The chemical problem at this site on molybdopterin-guanine dinucleotide biosynthesis protein B, from Larsenimonas rhizosphaerae, was its mixed character. Strand, helix and loop segments put greasy side chains near polar and charged groups, and a binder has to cover the former without stranding the latter away from water.

Target sequence: MPHDSSPAPVVTLGISGFSNSGKTTLIEAMVSRMAGPSCIVVVIKHSHHHVVPFQPGSDSERFRSAGASDVLLSAANGLEQQGQWCPGVLPTLKELLNYAGKSAPDLVLLEGFKDVAGLPRLWLHRGNHLPSEQEEAYLARSLAVVTDYPALFPALTRLPLDNPDEVARWVQLWRAGFTSTNE

Starting nanobody (VHH): QVKLEESGGGSVQAGGSLRLSCAASGHLSNAIIMGWFRQVPGKEREGVARIQIDDGITWYADSVRDRFTISQDNAKNTVYLQMNSLKLEDTAIYYCTLRLGDRGNPFIEYYVWGQGTQVTVSS

Predicted complex (target, then binder):
């Protein structure tokens, strides 16, 4: 697609929430909907734990099978990228984003990274319980809440946790709203 | 508008060298990275090399490492790709690219693509 049209912008989007909020499942579903010749998707995930690389059913395998062009897993004991394990490599977020650029992605999805300033993100909230003060602070900095209990968040943009197709569609519309800088 | 003008493509025998050039013009204050992708028709595009404009940090695909060198001339807003020891598999259309940052959000970027220049390597 050289020169003849303004392409959709390249964005980095966080998919954040507390443990067991459904981040991995949502990202897998979003990738399966969005990835293709017109939208190259890279997924980045950080874990504070040691991982055994290439386990069957791993998050990396799920994201690749869903269509991600690359999956960058940054763990306490190394880095997985381009299907290879690099023991002892512990990159910063800036380095991870640079590595993601090797695929020329249209979209980079960050699983987690809830404390990154300026990162546009969706916040996942599962369950019928009010957010804590800590969670409210994260929600205040988010584009939308993805939830199975939208009545808890009447003042926010709400997306259905149980309908990933709608979430993916919303993200594509949101992404398409950015203008090329050559305008 | 931002525009990219590519030159330097052509035909060469295996083992030979070519040098590609790409000149950027227009409003460039938010330019971040210039680089090169290549595409064989019917296949996905492949990143070849890129250079970060502000600090000169480079990256190369494994397939071209140690054979290709990217460099910049910031006074002319131009990048060059020196391609040595060319192989048959380097035959592709080569596209210059420029990544621009959004004014308000560092997590939003835009690609500008050149028209492409053919590189053909023959035995």
């Amino acid at each position: 697609m050289p020169h003849d049209s303004s392409p959709a912008p390249v964005v980095t989007l966080g998919i954040s929430g507390f443990s067991n909020s459904g981040k991995t499942t949502l990202i897998e579903a979003m990738v399966s909907r969005m990835a293709g010749p017109s939208c190259i998707v890279v997924v980045i995930k950080h874990s504070h734990h040691h991982v055994v690389p290439f386990q069957p059913g791993s998050d990396s395998e799920r994201f690749r099978s869903a269509g991600a062009s690359d999956v960058l897993l940054s763990a306490a004991n190394g880095l997985e990228q381009q299907g290879q394990w690099c023991p002892g490599v512990l990159p910063t977020l800036k380095e991870l984003l640079n590595y993601a650029g090797k695929s020329a992605p249209d979209l980079v999805l960050l699983e987690g990274f809830k404390d990154v300033a300026g990162l546009p993100r969706l916040w996942l909230h599962r369950g019928n319980h009010l957010p804590s003060e800590q969670e409210e602070a994260y929600l205040a900095r988010s584009l939308a809440v993805v939830t199975d209990y939208p009545a808890l968040f009447p003042a926010l943009t709400r997306l259905p946790l149980d309908n990933p197709d709608e979430v993916a569609r919303w993200v594509q519309l949101w992404r398409a709203g950015f203008t090329s800088t050559n305008e | 508008q931002v525009k990219l003008e590519e030159s330097g493509g052509g035909s060469v025998q295996a083992g030979g060298s070519l040098r590609l050039s790409c000149a950027a013009s227009g409003h460039l204050s938010n330019a971040i990275i210039m680089g090169w992708f290549r595409q064989v028709p019917g296949k996905e595009r492949e990143g070849v090399a890129r250079i970060q404009i502000d600090d000169g940090i480079t990256w190369y695909a494994d397939s071209v490492r140690d054979r290709f060198t990217i460099s910049q001339d910031n006074a002319k807003n131009t990048v060059y790709l020196q391609m040595n020891s060319l192989k048959l598999e380097d035959t592709a259309i080569y596209y210059c690219t420029l990544r621009l940052g959004d004014r308000g959000n560092p997590f939003i970027e835009y690609y500008v693509w050149g028209q492409g220049t053919q590189v053909t390597v023959s035995s």

All structures and binding effects here were predicted by a model, and none is an experimental finding. Numbering runs sequentially along each chain, with no antibody scheme applied.

Initially, the binder's CDR3 lay along a target strand, with Phe107 and Glu109 making backbone hydrogen bonds to target Thr12 and Val10, respectively. A script made each variant from the best design so far, called the parent.

The first variant combined L100Y and Y111L in CDR3. Leu100 had no stable partner, while Tyr111 rested on target Val10 and Ala104. This variant was a better predicted binder than the parent and replaced it. The binder shifted, Tyr100 met target Pro7 and hydrogen-bonded to Ser180, and Leu111 kept Ala104 while pairing its backbone with target Ala8. Either substitution, or the repositioning, could have supplied the gain.

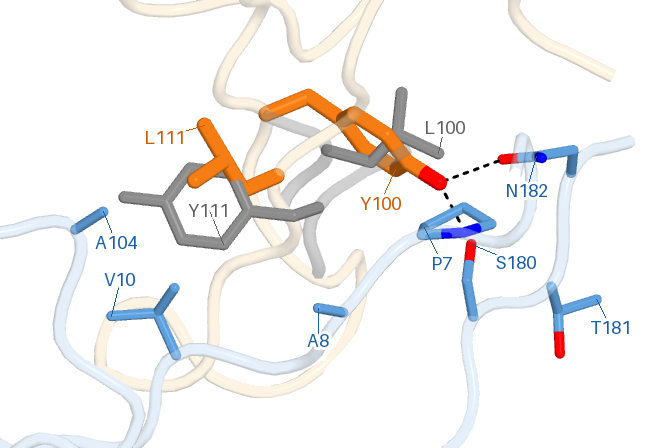
Y111L and L100Y near target Pro7, Ala8, Val10, Ala104 and Ser180, with old side chains gray, new ones orange and target residues blue. Dashes in these pictures mark polar contacts in a single prediction; the text counts only contacts that most of the models share.

Next came Y100R with F107Y. Tyr100 touched target Pro7 and Ser180, and Phe107 nestled among target Thr12, Val116, Gly118, Leu119 and Pro120. Given this pair, the model expected diminished binding. It found no reliable placement for the binder, so a hydroxyl intruding on that largely nonpolar patch was only one possible cause.

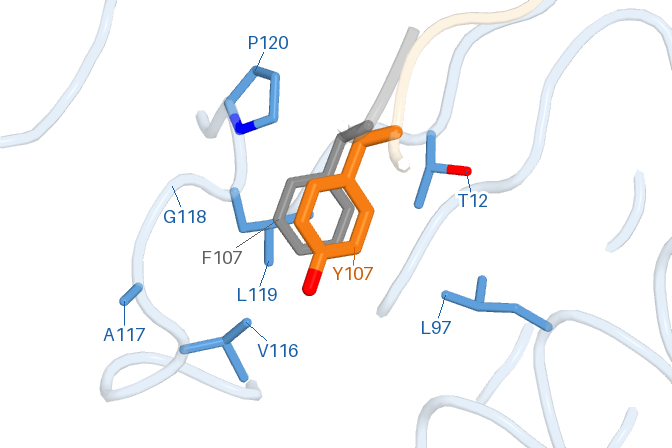
F107Y among target Thr12, Leu97, Val116, Leu119 and Pro120.

Y100F and Y110L altered two CDR3 tyrosines. Tyr100 hydrogen-bonded to target Ser180, while Tyr110 lay against target Pro9, Thr179 and Ser180 and bonded to the Thr179 backbone. With both substitutions, the modelled binder appeared to hold the target less tightly. Phe100 had no lasting contact, and Leu110 touched only Pro7 and Pro9. Losing the hydroxyls may have loosened the hold near the target's C-terminus.

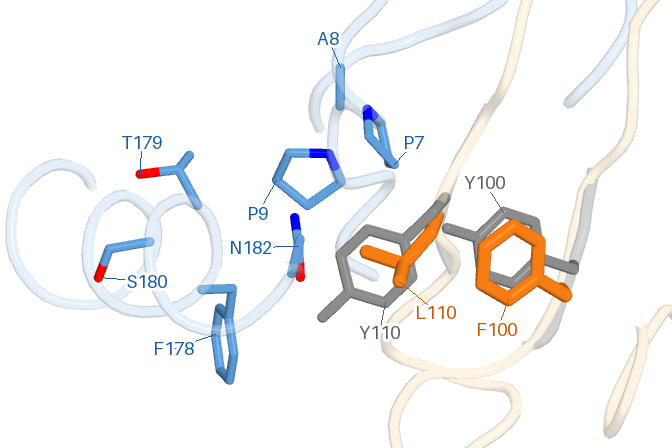
Y110L and Y100F beside target Pro7, Pro9, Thr179 and Ser180.

L111S changed only the leucine that covered target Ala104 and paired with the Ala8 backbone. The variant was predicted to be a worse binder than the parent. Ser111 kept the backbone bond but left Ala104, as did binder Trp113, which suggested that this position needed nonpolar bulk as well as backbone pairing.

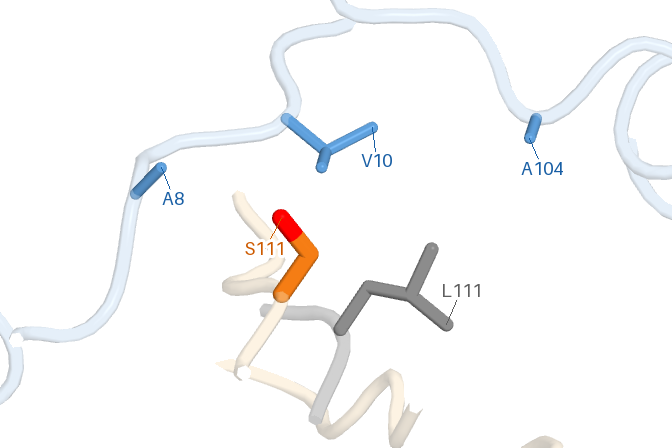
L111S beside target Ala8, Val10 and Ala104.

R50W in CDR2 arrived with E109S in CDR3. Arg50 hydrogen-bonded to Asn98 and touched Gly101 on a target helix, and Glu109 paired with the target Val10 backbone. The model expected improved binding, and this became the parent. Trp50 lay against target Tyr99 and Lys102, Ser109 preserved the pairing, and binder Arg99 picked up a bond to Asn98. An indole can cover the hydrocarbon stem of a lysine well, although the serine may also have contributed.

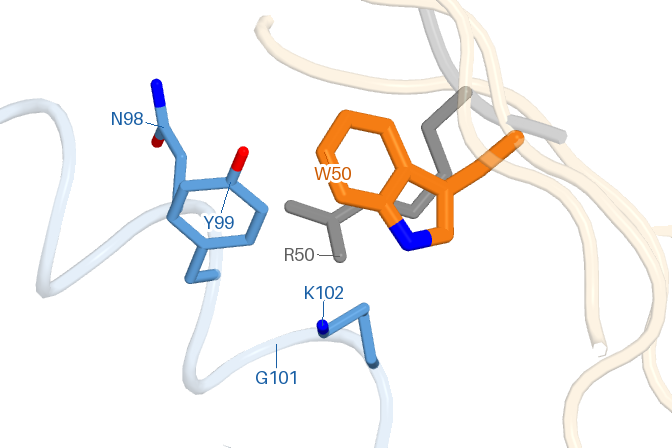
R50W against target Asn98, Tyr99, Gly101 and Lys102.

I33Y in CDR1 and Q52F in CDR2 put rings near target Asn98, which Ile33 contacted and Gln52 only grazed. With these, the binder appeared in the prediction to bind far less tightly. No trustworthy complex emerged, leaving crowding against the helix as a guess.

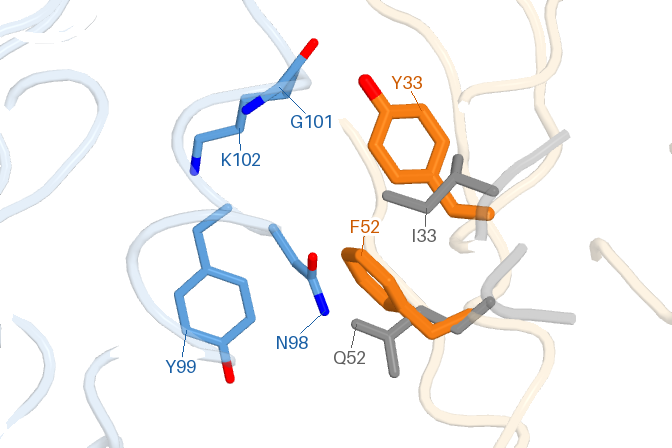
I33Y and Q52F near target Asn98, Tyr99, Gly101 and Lys102.

Y110L was then tried alone, replacing a ring that now sat on target Pro7 and Pro9. This variant was a worse computed binder than the parent. Leu110 reached both prolines and target Ser180, but binder Tyr100 lost Pro7. Aromatic rings stack well on proline, and leucine probably made a poorer fit to the same partners.

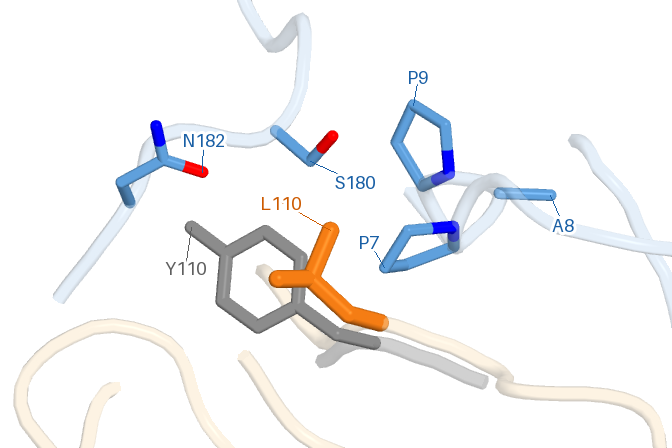
Y110L beside target Pro7, Pro9 and Ser180.

W50R and S109G removed the indole from target Tyr99 and Lys102 and the side chain from the residue paired with target Val10. Given these substitutions, the expected binding was diminished. Arg50 hydrogen-bonded to target Asn98 and Gly101, and Gly109 stayed paired, but binder Phe107 lost a bond to target Thr12 and binder Ile108 left target Val11. The new polar contacts apparently did not make up for lost ring packing, a floppier loop, or both.

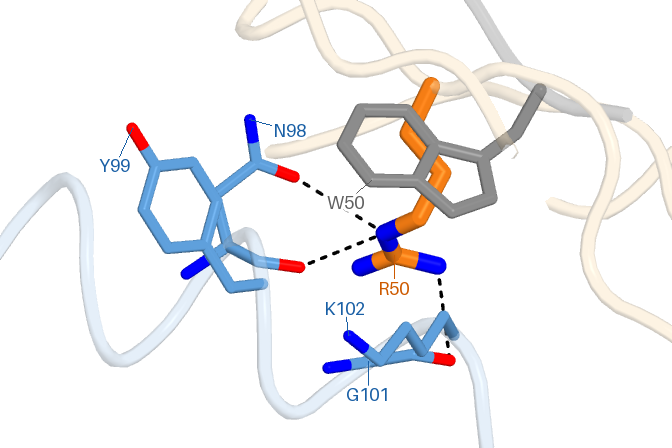
W50R against target Asn98, Tyr99, Gly101 and Lys102.

Another variant joined W50R to L111Y, restoring the starting residues where Trp50 met target Tyr99 and Lys102 and Leu111 met target Ala8 and Ala104. The modelled binder appeared to bind less tightly. Arg50 returned to target Asn98, while Tyr111 touched target Val10 and Ala104 and bonded to the Gly101 backbone, without the Ala8 pairing. The hydroxyl may have drawn the loop out of position, but its effect could not be separated from the loss of tryptophan.

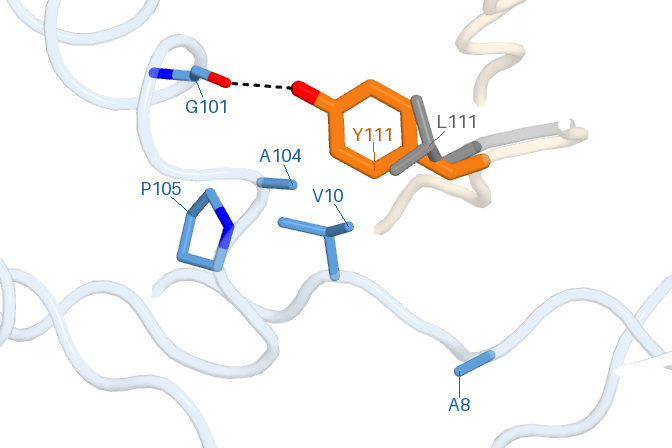
L111Y among target Ala8, Val10, Gly101 and Ala104.

D54Q and W59D both fell in CDR2, where Asp54 had no regular partner and Trp59 leaned on target Lys102. The variant was a better predicted binder than the parent, and both substitutions were carried forward. Asp59 formed a salt bridge with Lys102, whereas Gln54 merely brushed target Lys94. Charge pairing was the more obvious explanation, though neither change was tested alone.

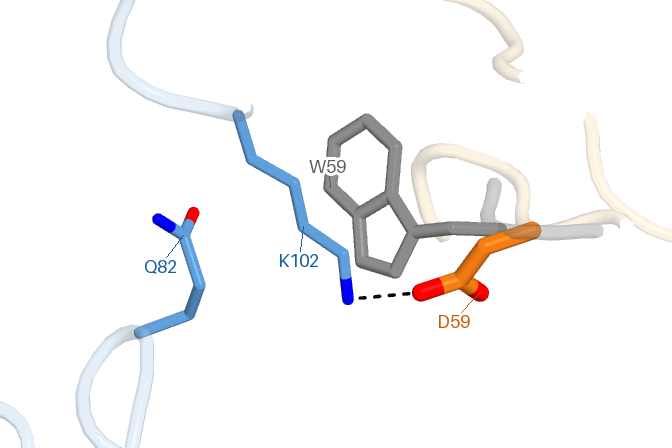
W59D near target Gln82 and Lys102.

N105F was paired with Y110L in CDR3. Asn105 skimmed target Gly118 and Pro120, and Tyr110 covered target Pro7 and Pro9. Here the model expected greatly diminished binding. The binder moved, Phe105 found nothing stable to rest on, and Leu110 retained only Pro9. An unburied phenyl ring may have compounded the cost already seen for Y110L.

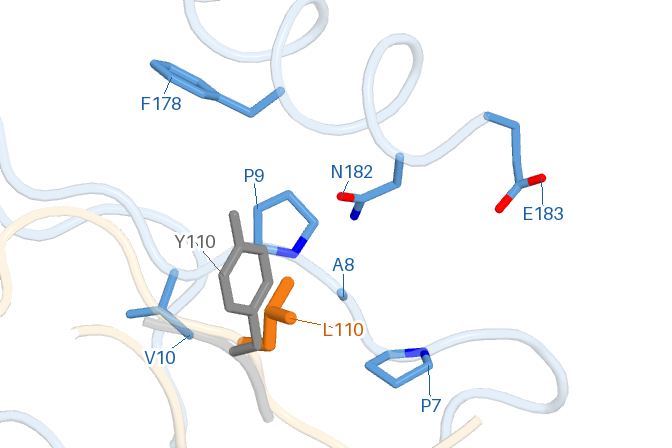
Y110L near target Pro7, Pro9, Val10 and Phe178.

R99Q and S109D made CDR3 more negative. Arg99 had light contact with target Val10 and Gly101, and Ser109 paired with the Val10 backbone. With this pair, the binder appeared to bind far less tightly in the model, which could not settle on a complex. A carboxylate beside a nonpolar strand residue could have been costly, and aspartate is also a poor strand former.

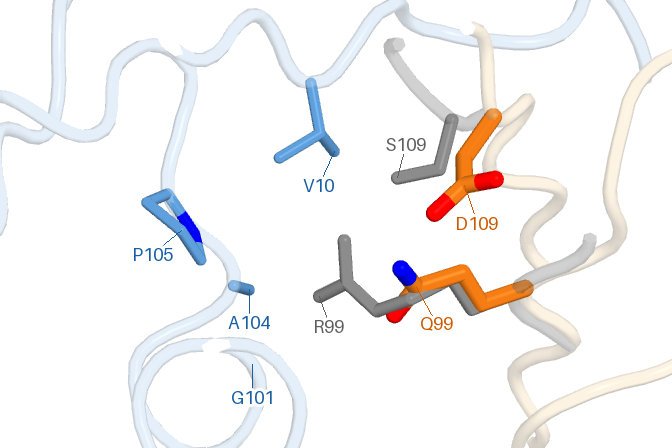
R99Q and S109D, laid onto the parent's pose, near target Val10, Gly101 and Ala104.

M34R in CDR1 accompanied R99H. Met34 had no persistent target contact, and Arg99 still only grazed target Val10 and Gly101. The variant was computed to be a better binder and became the parent. Arg34 stayed out of contact, and His99 lightly touched target Leu97, Asn98 and Gly101. Binder Ile32 took over from Ile33 against Asn98, and Trp50 gained a hydrogen bond to the target Lys102 backbone. The substituted residues' own contacts did not explain the gain, which may have been indirect.

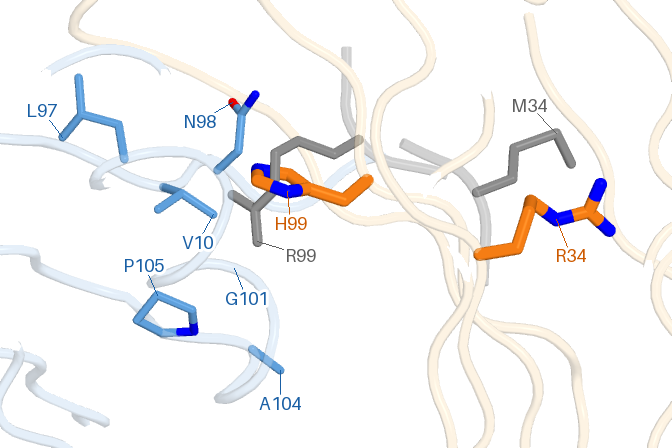
R99H and M34R with target Val10, Leu97, Asn98 and Gly101.

L111F enlarged the residue that touched target Ala104 and paired with Ala8. Given L111F, the model expected improved binding, and the substitution was kept. Phe111 retained both interactions and also reached target Val10 and Gly101. It seemed to offer tyrosine's coverage along with leucine's backbone pairing, with no hydroxyl to accommodate.

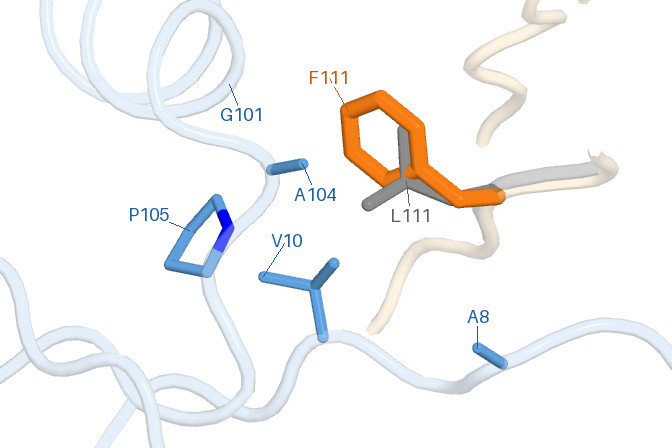
L111F among target Ala8, Val10, Gly101 and Ala104.

F107L and S109R changed the residues paired with target Thr12 and Val10. The Phe107 ring also lay among target Leu97, Val116, Gly118, Leu119 and Pro120. With these substitutions, the predicted binding appeared far weaker, and no dependable arrangement was found. Leucine may have underfilled the patch, or arginine may have been too large beside the strand.

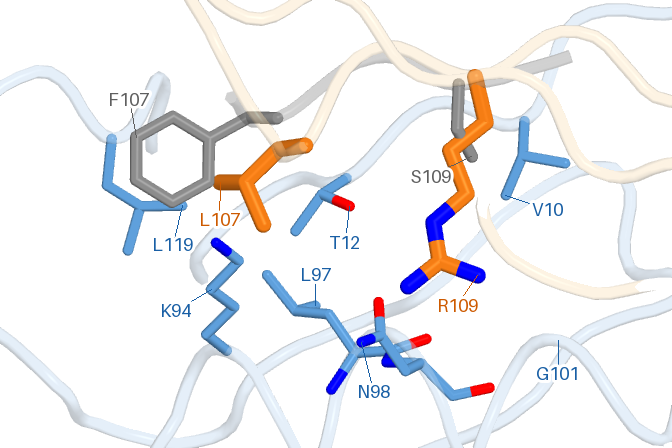
F107L and S109R, laid onto the parent's pose, near target Val10, Thr12, Leu97 and Leu119.

I108V trimmed a carbon from the CDR3 side chain resting on target Phe178. The variant was predicted to be about as good a binder as the parent, which was retained. Val108 still reached Phe178, so the extra carbon probably added little.

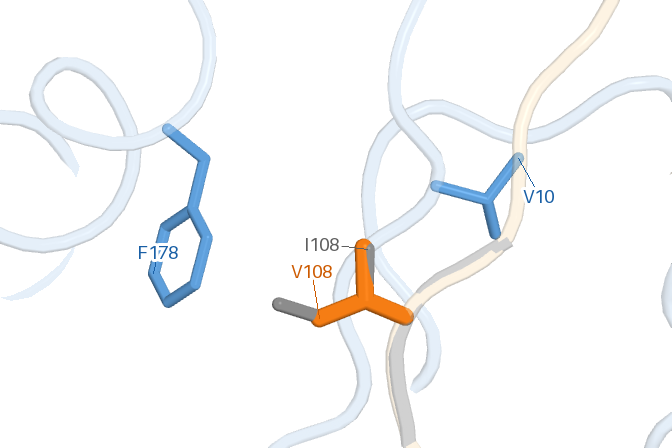
I108V beside target Val10 and Phe178.

The best design overall was the one produced by L111F, and its predicted binding was far better than that of the starting nanobody. Relative to the start, it carried M34R, R50W, D54Q, W59D, R99H, L100Y, E109S and Y111F, and its interface was modelled with confidence.

Final sequence: QVKLEESGGGSVQAGGSLRLSCAASGHLSNAIIRGWFRQVPGKEREGVAWIQIQDGITDYADSVRDRFTISQDNAKNTVYLQMNSLKLEDTAIYYCTLHYGDRGNPFISYFVWGQGTQVTVSS

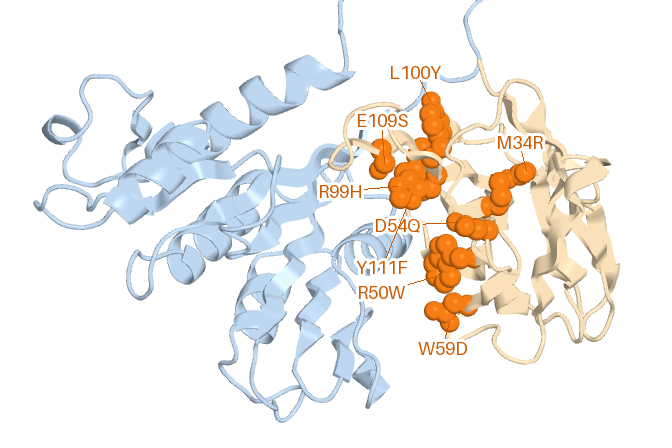
The whole final complex, with the target pale blue, the binder pale orange and the side chains that differ from the start as orange spheres.

The predictions favored a CDR3 that paired its backbone with target Ala8, Val10 and Thr12 while covering the neighbouring nonpolar surface with rings. Single substitutions gave the clearest support for phenylalanine at binder position 111, over target Val10 and Ala104, and tyrosine at 110, over target Pro7 and Pro9. Position 108 accepted either isoleucine or valine. Evidence from paired substitutions was less direct, but favored keeping binder Phe107 in the patch around target Leu119, a small neutral serine at 109 and tyrosine at 100. Against the helix, it favored binder Trp50 and Asp59 meeting target Lys102 with a ring and an opposite charge.

The changes to avoid, by these predictions, were serine at binder position 111 and leucine at 110. With less certainty about which substitution was responsible, the model also disfavored replacing Phe107, returning to arginine at 50, putting glycine, aspartate or arginine at 109, and adding rings at both 33 and 52.